Interviewer: The target is a SAP domain-containing protein from Micrococcaceae: MNATDIPERPWLSPALDGTEFARWYWTKNELVAFARQQGIRTGGGKAELAGRLMAFLDGTPIPAPVVRKRAGKQLAPPLS

The starting binder is an antibody Fv, numbered sequentially along each chain: VH: EVQLVESGGGLVQPGGSLRLSCAASGFTFDNLLVSWVRQAPGKGLEWVATINGYNDNKYYLDSVKGRFTISRDSSKNTLYLQMNSLRAEDTAVYYCAPLFDYDGIYWGQGTLVTVSS VL: DIQMTQSPSSLSASVGDRVTITCKASQNIKTVLAWYQQKPGKAPKTLIYLASNLQTGVPSRFSGSGSGTDFTLTISSLQPEDFATYFCLQRFTDLYTFGQGTKVEIK

This is the structural model for those sequences.
């Protein structure tokens, strides 16, 4: 091992666990590329995608998509 | 409409070389894992090499390491397998396969490599 | 390297039978296992990816299950077009490994 080598972020692979995955910053493009390679849904925001990948890496069920309210529906409860 | 077409197989003597090509149409190799998989006559499937289209990382079966080189040319949308120092046990049909079967991408038809005196 | 052991190596079955093929990994591969079908003279095609996800266009009589080391491919009611050889593949490590295959023959 060369004395000048500095530890770097590991490559995304199925062998990472969620703890190691969470230690590092990943761009959305990197997460999308990895998800595509695994056949995992790539839609939604970065946080939702990261959550699916963490579940995959930990071997737990992948979270369902977050359902967002329509603008008008969002305000419906205050009338009650 | 998505296709992978292998070519470059043939008869070669032990110690010889061949270069296999896999032309992609209807998609690009970007962000995909694409592999060479071989099947000796009457035998099962054996993974040979993979290239990661995002970062160009390359992985090889131990018995071909140092003899085979996987590569790609993005301008030609083509995957290659350079095979040097060929041995009789390398005789097989060679498939270009995504292995990660993104919707609409299928294995190629294969190209036969025969290594015989 | 991870060894993938399929069982059985071959089986004979009748149309309508439930068929079960197993694949055992020599170490934990989470769910990073796929199943392929190959007919004579043809390229393989994907049936199942990530252990249990049915590939687009594959009939619902095919299903996959398992995680860790023990994986199963099930055909709930065998059809004439299902007589083929089936392979599992792990892609958990950088060195991919196929099982040796299971030939399904008509009885």
């Amino acid at each position: 091992m060369n004395a000048t080598d500095i530890p770097e972020r590991p490559w995304l692979s199925p062998a990472l666990d969620g703890t190691e995955f969470a230690r590092w910053y990943w761009t959305k493009n990197e997460l999308v590329a990895f998800a595509r390679q695994q056949g995992i849904r790539t839609g939604g925001g970065k946080a939702e995608l990261a959550g699916r990948l963490m579940a995959f890496l930990d071997g737990t069920p992948i979270p369902a998509p977050v359902v967002r309210k329509r603008a008008g529906k969002q305000l419906a409860p205050p009338l009650s | 409409e998505v296709q992978l077409v292998e070519s470059g197989g043939g008869l070669v003597q032990p110690g010889g070389s061949l270069r296999l090509s896999c032309a992609a149409s209807g998609f690009t190799f970007d962000n995909l894992l694409v592999s060479w998989v071989r099947q000796a006559p009457g035998k099962g499937l054996e993974w040979v090499a993979t290239i990661n289209g995002y970062n160009d990382n390359k992985y090889y079966l131990d018995s071909v390491k140092g003899r085979f080189t996987i590569s790609r040319d993005s301008s030609k949308n083509t995957l290659y397998l350079q095979m040097n120092s060929l041995r009789a046990e390398d005789t097989a049909v060679y498939y270009c396969a995504p292995l990660f079967d993104y919707d609409g991408i299928y294995w190629g038809q294969g190209t036969l490599v025969t290594v015989s005196s | 390297d991870i060894q993938m052991t399929q069982s059985p190596s071959s089986l004979s079955a009748s149309v309508g039978d439930r068929v079960t093929i197993t694949c055992k990994a020599s170490q934990n591969i989470k769910t990073v296992l796929a199943w392929y079908q190959q007919k004579p003279g043809k390229a393989p095609k994907t049936l199942i990816y990530l252990a249990s996800n049915l590939q687009t266009g594959v009939p619902s009589r095919f299903s996959g299950s398992g995680s860790g080391t023990d994986f199963t491919l099930t055909i709930s009611s065998l059809q004439p077009e299902d007589f083929a050889t089936y392979f599992c593949l792990q892609r958990f490590t950088d060195l991919y490994t196929f099982g040796q295959g299971t030939k399904v023959e008509i009885k």

How does it sit?

Designer: Binder residues are marked heavy or light here, and the rest are the target's. Along one target helix, heavy Tyr54 meets Glu30, heavy Phe100 meets Gln37 and heavy Tyr102 meets Arg36, while light Arg91 hydrogen-bonds to the Gln37 backbone. Light Val32, Tyr49, Leu50 and Phe92 cover Pro14, Ala15, Gln38, Gly39 and Phe56. Light Lys30 hydrogen-bonds to the backbone of Pro14, Leu16 and Leu57. All structures and binding changes are computed, not measured.

Interviewer: Each step is compared with the parent, the best design so far. What do heavy N31L and light L50K do?

Designer: Predicted binding is reduced. In the parent, heavy Asn31 in CDR-H1 grazes Ala33, and light Leu50 in CDR-L2 rests on Gln38 and Phe56. The variant has no reliable pose. A charge beside Phe56 may be costly, but either change could be responsible.

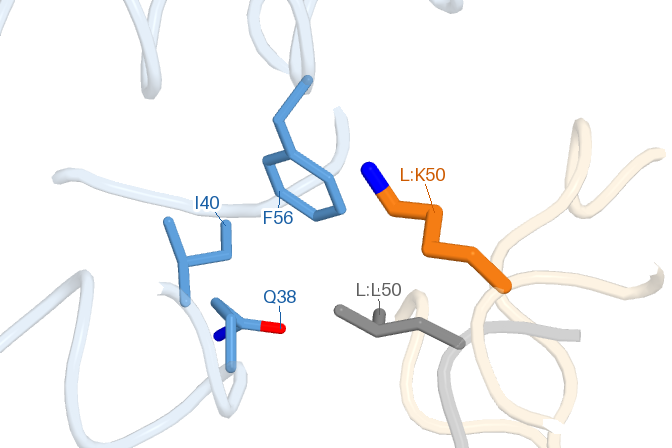
Light L50K overlaid on the parent's pose near Gln38, Ile40 and Phe56, with the old side chain gray, the new one orange and the target blue. Only one of the repeated predictions is pictured each time, with dashes for its possible hydrogen bonds; the text follows the consensus of the predictions, so the two can differ.

Interviewer: What about light R91L, in CDR-L3?

Designer: It ranks lower. Leucine's side chain cannot donate the hydrogen bond that arginine gives the Gln37 backbone. That is a plausible cause, though the variant's placement is uncertain.

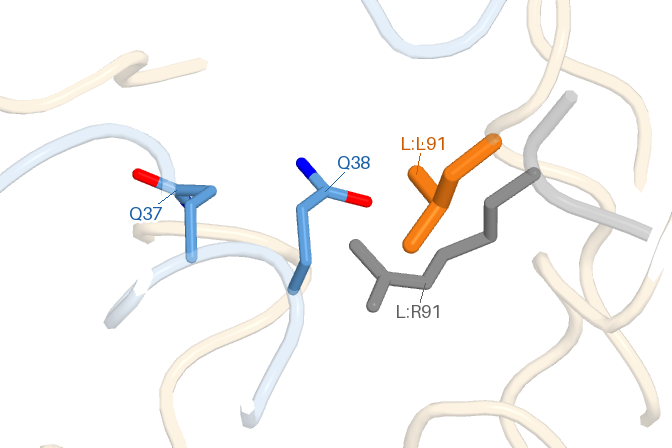
Light R91L beside Gln37 and Gln38.

Interviewer: And light K30L with light V32M, both in CDR-L1?

Designer: The calculation strongly disfavors them and finds no dependable pose. Leucine lacks the amino group with which light Lys30 bonds to the target's backbone, and methionine is longer than the valine lying against Pro14 and Phe56. Either could matter.

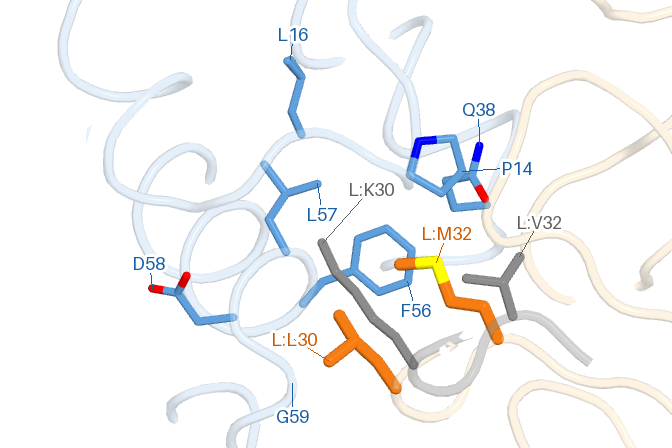
Light K30L and V32M overlaid on the parent's pose near Pro14, Leu16, Phe56 and Leu57.

Interviewer: How does light V32L fare alone?

Designer: Predicted binding is greatly reduced, and the pose becomes unclear. Leucine is also hydrophobic, but it is larger and branches farther out. I infer that the space against Pro14 and Phe56 is a close fit for valine.

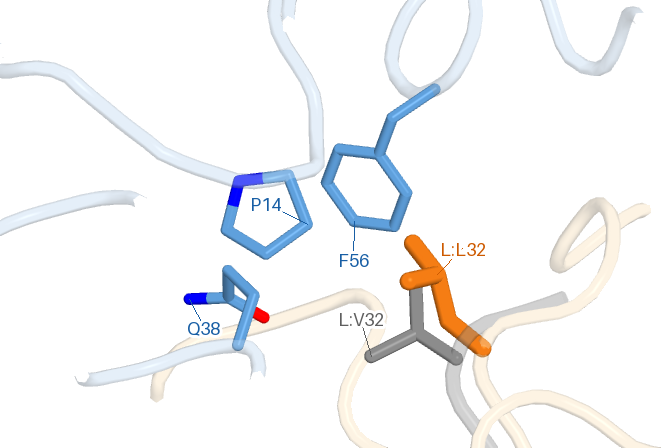
Light V32L overlaid on the parent's pose near Pro14, Gln38 and Phe56.

Interviewer: Next come heavy F100G and light L50Y.

Designer: Together they rank far lower, without a trustworthy pose. Glycine removes the CDR-H3 ring that rests on Gln37 and may loosen the loop, while tyrosine adds bulk by Gln38 and Phe56. This step cannot separate those effects.

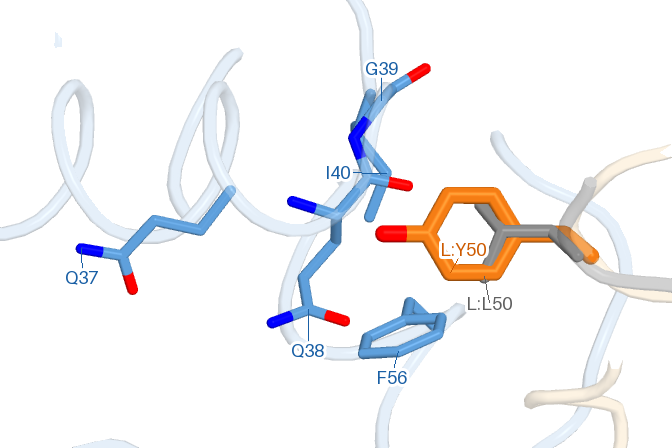
Light L50Y overlaid on the parent's pose near Gln38, Gly39 and Phe56.

Interviewer: What happens with light K30E?

Designer: The predicted effect is strongly negative. Lysine can donate hydrogen bonds to the backbone carbonyls of Pro14, Leu16 and Leu57, whereas glutamate would face those oxygens with a negative charge. That mismatch is a likely reason, though the new contacts are unresolved.

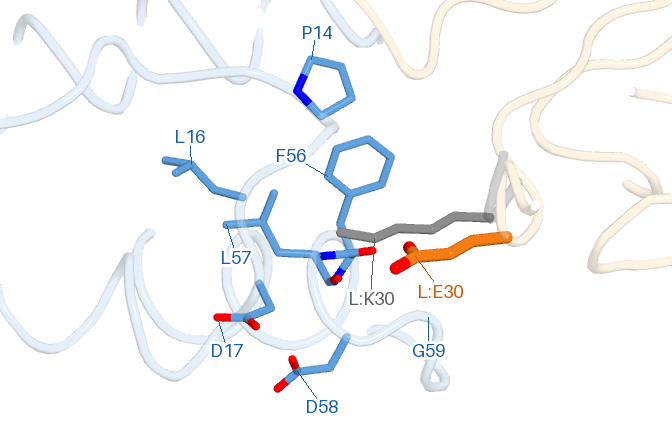
Light K30E overlaid on the parent's pose near Pro14, Leu16 and Leu57.

Interviewer: And heavy F100Y?

Designer: Predicted binding is improved, so this becomes the parent. The ring's contact moves from Gln37 to Gly39 in the adjoining loop, and light Leu50 loses its contact with Gln38. Tyrosine keeps the aromatic surface and adds a hydroxyl that may suit the exposed backbone around a glycine. No new hydrogen bond appears there, so the contacts only partly explain the gain.

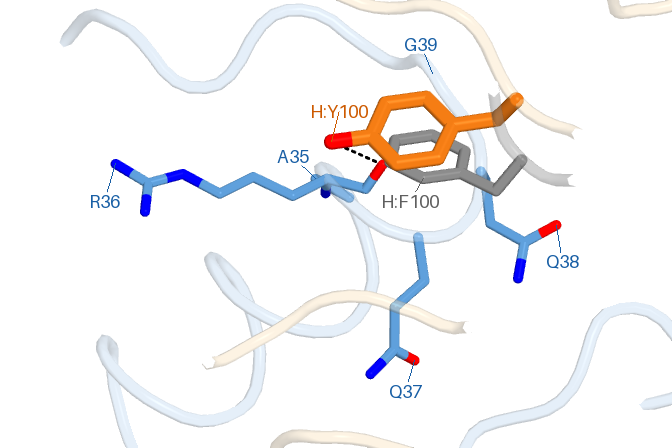
Heavy F100Y beside Arg36, Gln37, Gln38 and Gly39.

Interviewer: On that parent, what do heavy Y54W and light L50V do?

Designer: They are predicted to destabilize the complex severely. In the parent, heavy Tyr54 in CDR-H2 lies on Glu30 and Ala33, and light Leu50 now meets Ile40 and Phe56. Tryptophan may be too broad or valine too short, but the variant cannot be placed well enough to tell.

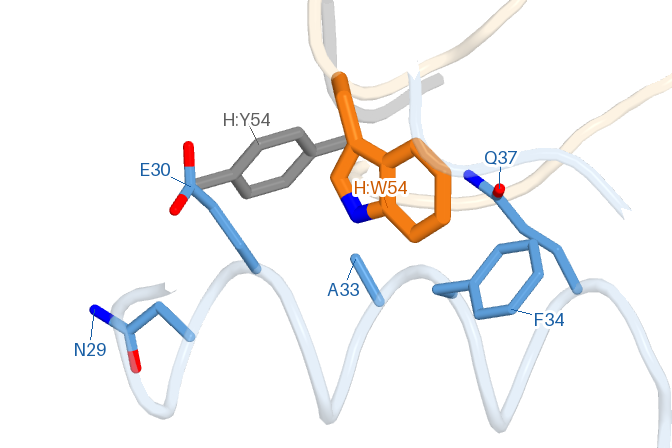
Heavy Y54W overlaid on the parent's pose near Asn29, Glu30 and Ala33.

Interviewer: How about heavy Y100H with light L50Y?

Designer: That pair is heavily disfavored by the calculation and leaves the pose in doubt. Histidine offers Gly39 a smaller, more polar ring, and tyrosine may crowd Ile40 and Phe56. Histidine's own effect remains unknown.

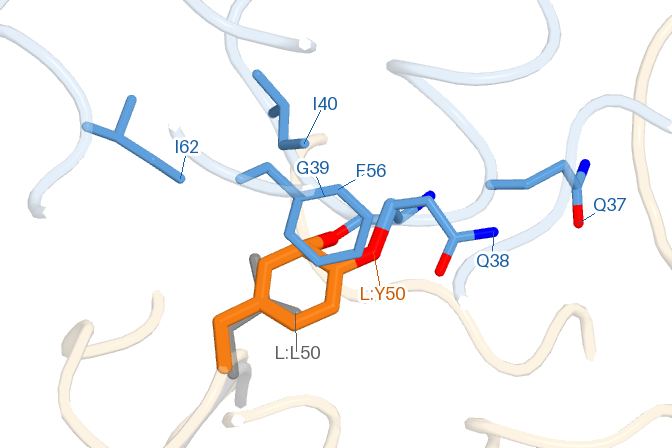
Light L50Y beside Gln38, Gly39, Ile40 and Phe56.

Interviewer: In CDR-H1, what comes of heavy N31K and heavy L32Y?

Designer: They rank much lower. In this parent, heavy Asn31 sits against Ala33 and heavy Leu32 just brushes Gln37. Both replacements are larger, and lysine could bring a positive charge near Arg36. Without a settled pose, crowding and repulsion are only guesses.

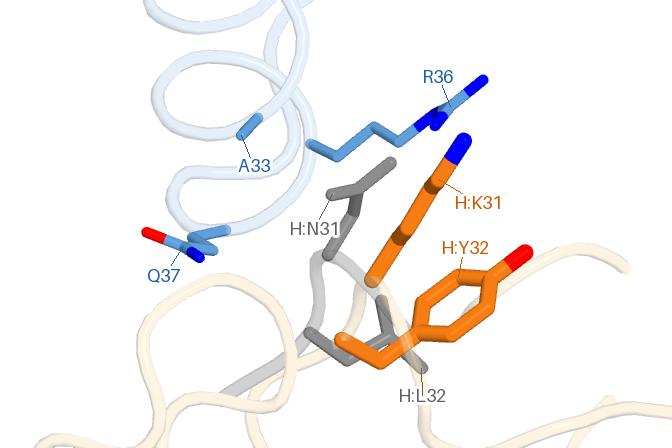
Heavy N31K and L32Y beside Ala33, Arg36 and Gln37.

Interviewer: And the neighboring change, heavy L33F?

Designer: Predicted binding is sharply reduced. Leucine nestles against Gln37, while the phenylalanine variant finds no convincing arrangement. A rigid, wide ring may fit poorly against this part of the helix.

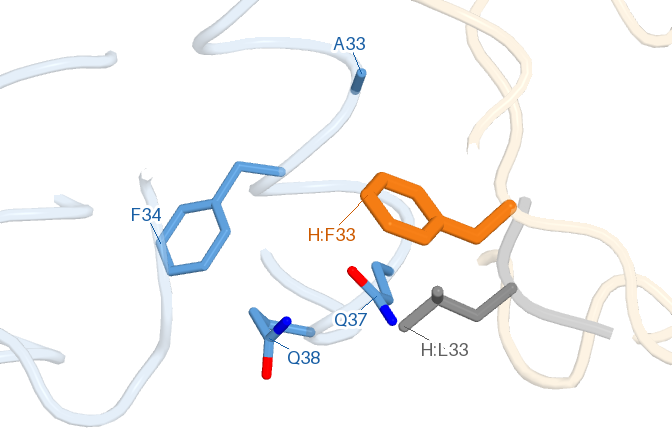
Heavy L33F beside Ala33, Phe34, Gln37 and Gln38.

Interviewer: What about heavy L33R with heavy Y54F?

Designer: Predicted binding is essentially unchanged, so the parent stays. Heavy Arg33 keeps the contact with Gln37 and adds a hydrogen bond to it. Heavy Phe54 still covers Glu30 and Ala33 and also reaches Asn29. These extra contacts bring no net gain, and the changes might offset each other. Still, fitting a long, flexible arginine suggests that phenylalanine's difficulty at heavy 33 is shape more than size.

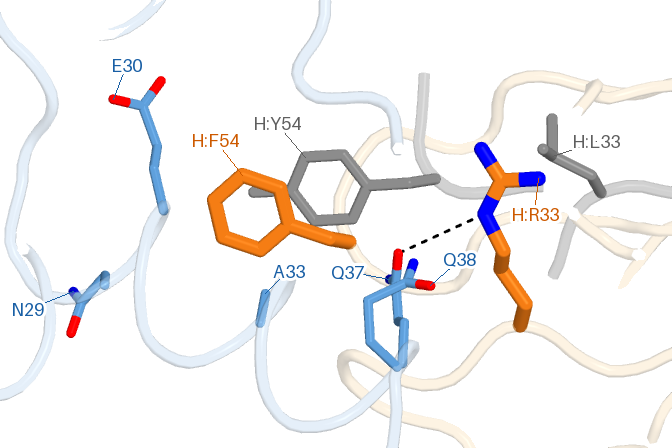
Heavy L33R and Y54F beside Asn29, Glu30, Ala33 and Gln37.

Interviewer: Then we have heavy Y54E and light K30R.

Designer: The calculation disfavors them by a wide margin, and the pose is unresolved. Glutamate replaces a ring with a negative charge next to Glu30. Arginine keeps lysine's charge, but its broad, flat tip may not fit among Pro14, Leu16 and Leu57. Neither is tested alone.

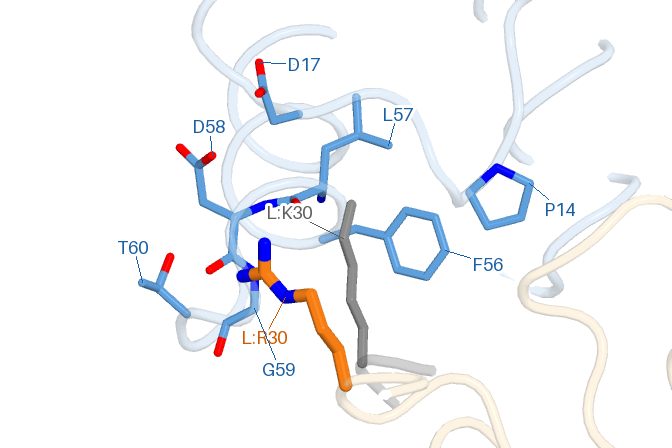
Light K30R overlaid on the parent's pose near Pro14, Asp17, Phe56 and Leu57.

Interviewer: What do light K30Y and light F92V give?

Designer: A large negative predicted effect, with no clear placement. Tyrosine is unlikely to reproduce lysine's backbone hydrogen bonds, and valine offers less surface than the CDR-L3 phenylalanine covering Pro14 and Ala15. Both losses may contribute.

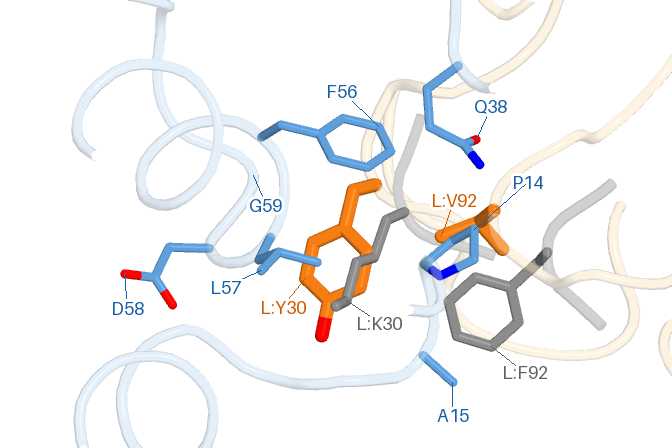
Light K30Y and F92V overlaid on the parent's pose near Pro14, Ala15 and Leu57.

Interviewer: And light L50Y by itself?

Designer: It ranks far lower, and its contacts cannot be read reliably. Leucine fits against Ile40 and Phe56, where tyrosine is probably too bulky. This change could be enough to account for both earlier pairs containing it, so they say little about heavy 100.

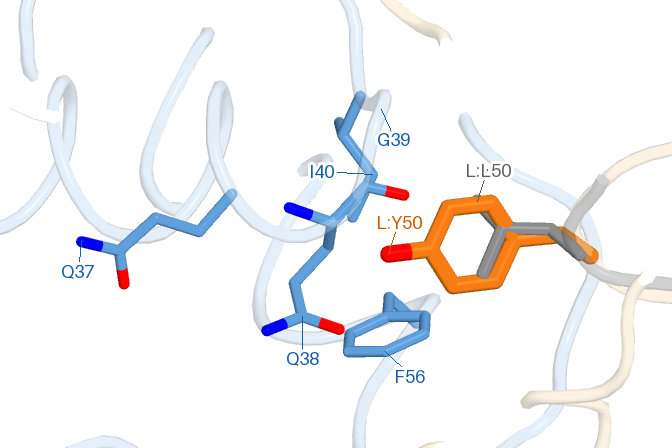
Light L50Y overlaid on the parent's pose near Gln38, Ile40 and Phe56.

Interviewer: How do heavy Y102M and light Y96H fare?

Designer: They are predicted to stabilize the complex, and both are kept. In CDR-H3, heavy Tyr102 only skims Thr42 in the parent, and methionine only skims Arg36. Light 96, in CDR-L3, makes no steady target contact before or after. Elsewhere, heavy Tyr54 gains a contact with Asn29. The loops may settle differently, but the contacts don't show which change helps or why.

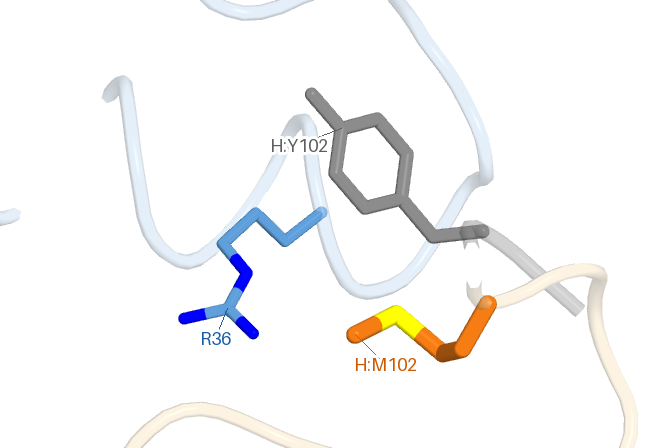
Heavy Y102M beside Arg36, with the previous binder overlaid on the new pose.

Interviewer: Which design is best overall?

Designer: The one carrying heavy F100Y, heavy Y102M and light Y96H: VH: EVQLVESGGGLVQPGGSLRLSCAASGFTFDNLLVSWVRQAPGKGLEWVATINGYNDNKYYLDSVKGRFTISRDSSKNTLYLQMNSLRAEDTAVYYCAPLYDMDGIYWGQGTLVTVSS VL: DIQMTQSPSSLSASVGDRVTITCKASQNIKTVLAWYQQKPGKAPKTLIYLASNLQTGVPSRFSGSGSGTDFTLTISSLQPEDFATYFCLQRFTDLHTFGQGTKVEIK

It ranks far higher than the start, with moderate confidence in its predicted interface.

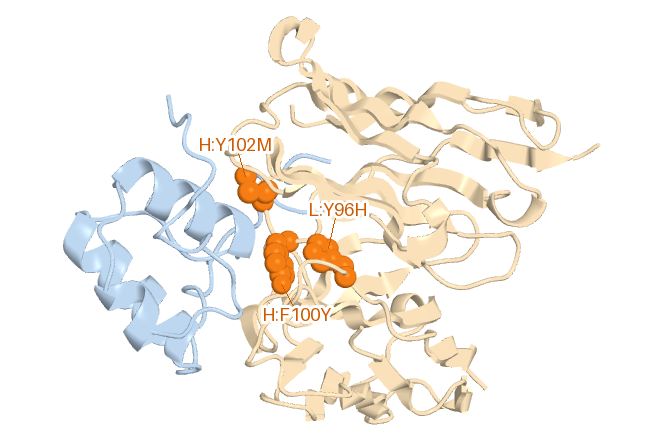
The final complex, with the target pale blue, the binder pale orange and side chains that differ from the start as orange spheres.

Interviewer: What does this target want from a binder?

Designer: The predictions favor lysine at light 30, donating hydrogen bonds to the backbone of Pro14, Leu16 and Leu57. They favor compact hydrophobic side chains against Phe56, namely valine at light 32 and leucine at light 50. Light Phe92 covers Pro14 and Ala15, though it is never changed alone. Light Arg91 is preferred to leucine, although its hydrogen bond is not evident in the final model.

Along the helix, they favor tyrosine over phenylalanine at heavy 100, which ends up against Gln37 and Gln38. Gln37 also meets heavy Leu33 and hydrogen-bonds with heavy Asn52 and the backbone of heavy Asn31. A tyrosine or phenylalanine ring at heavy 54 appears to suit Asn29, Glu30 and Ala33. Heavy Met102 and light His96 are supported only as a pair.

The clearest things to avoid, by these predictions, are a negative charge at light 30, extra bulk at light 32, and large rings at light 50 or heavy 33.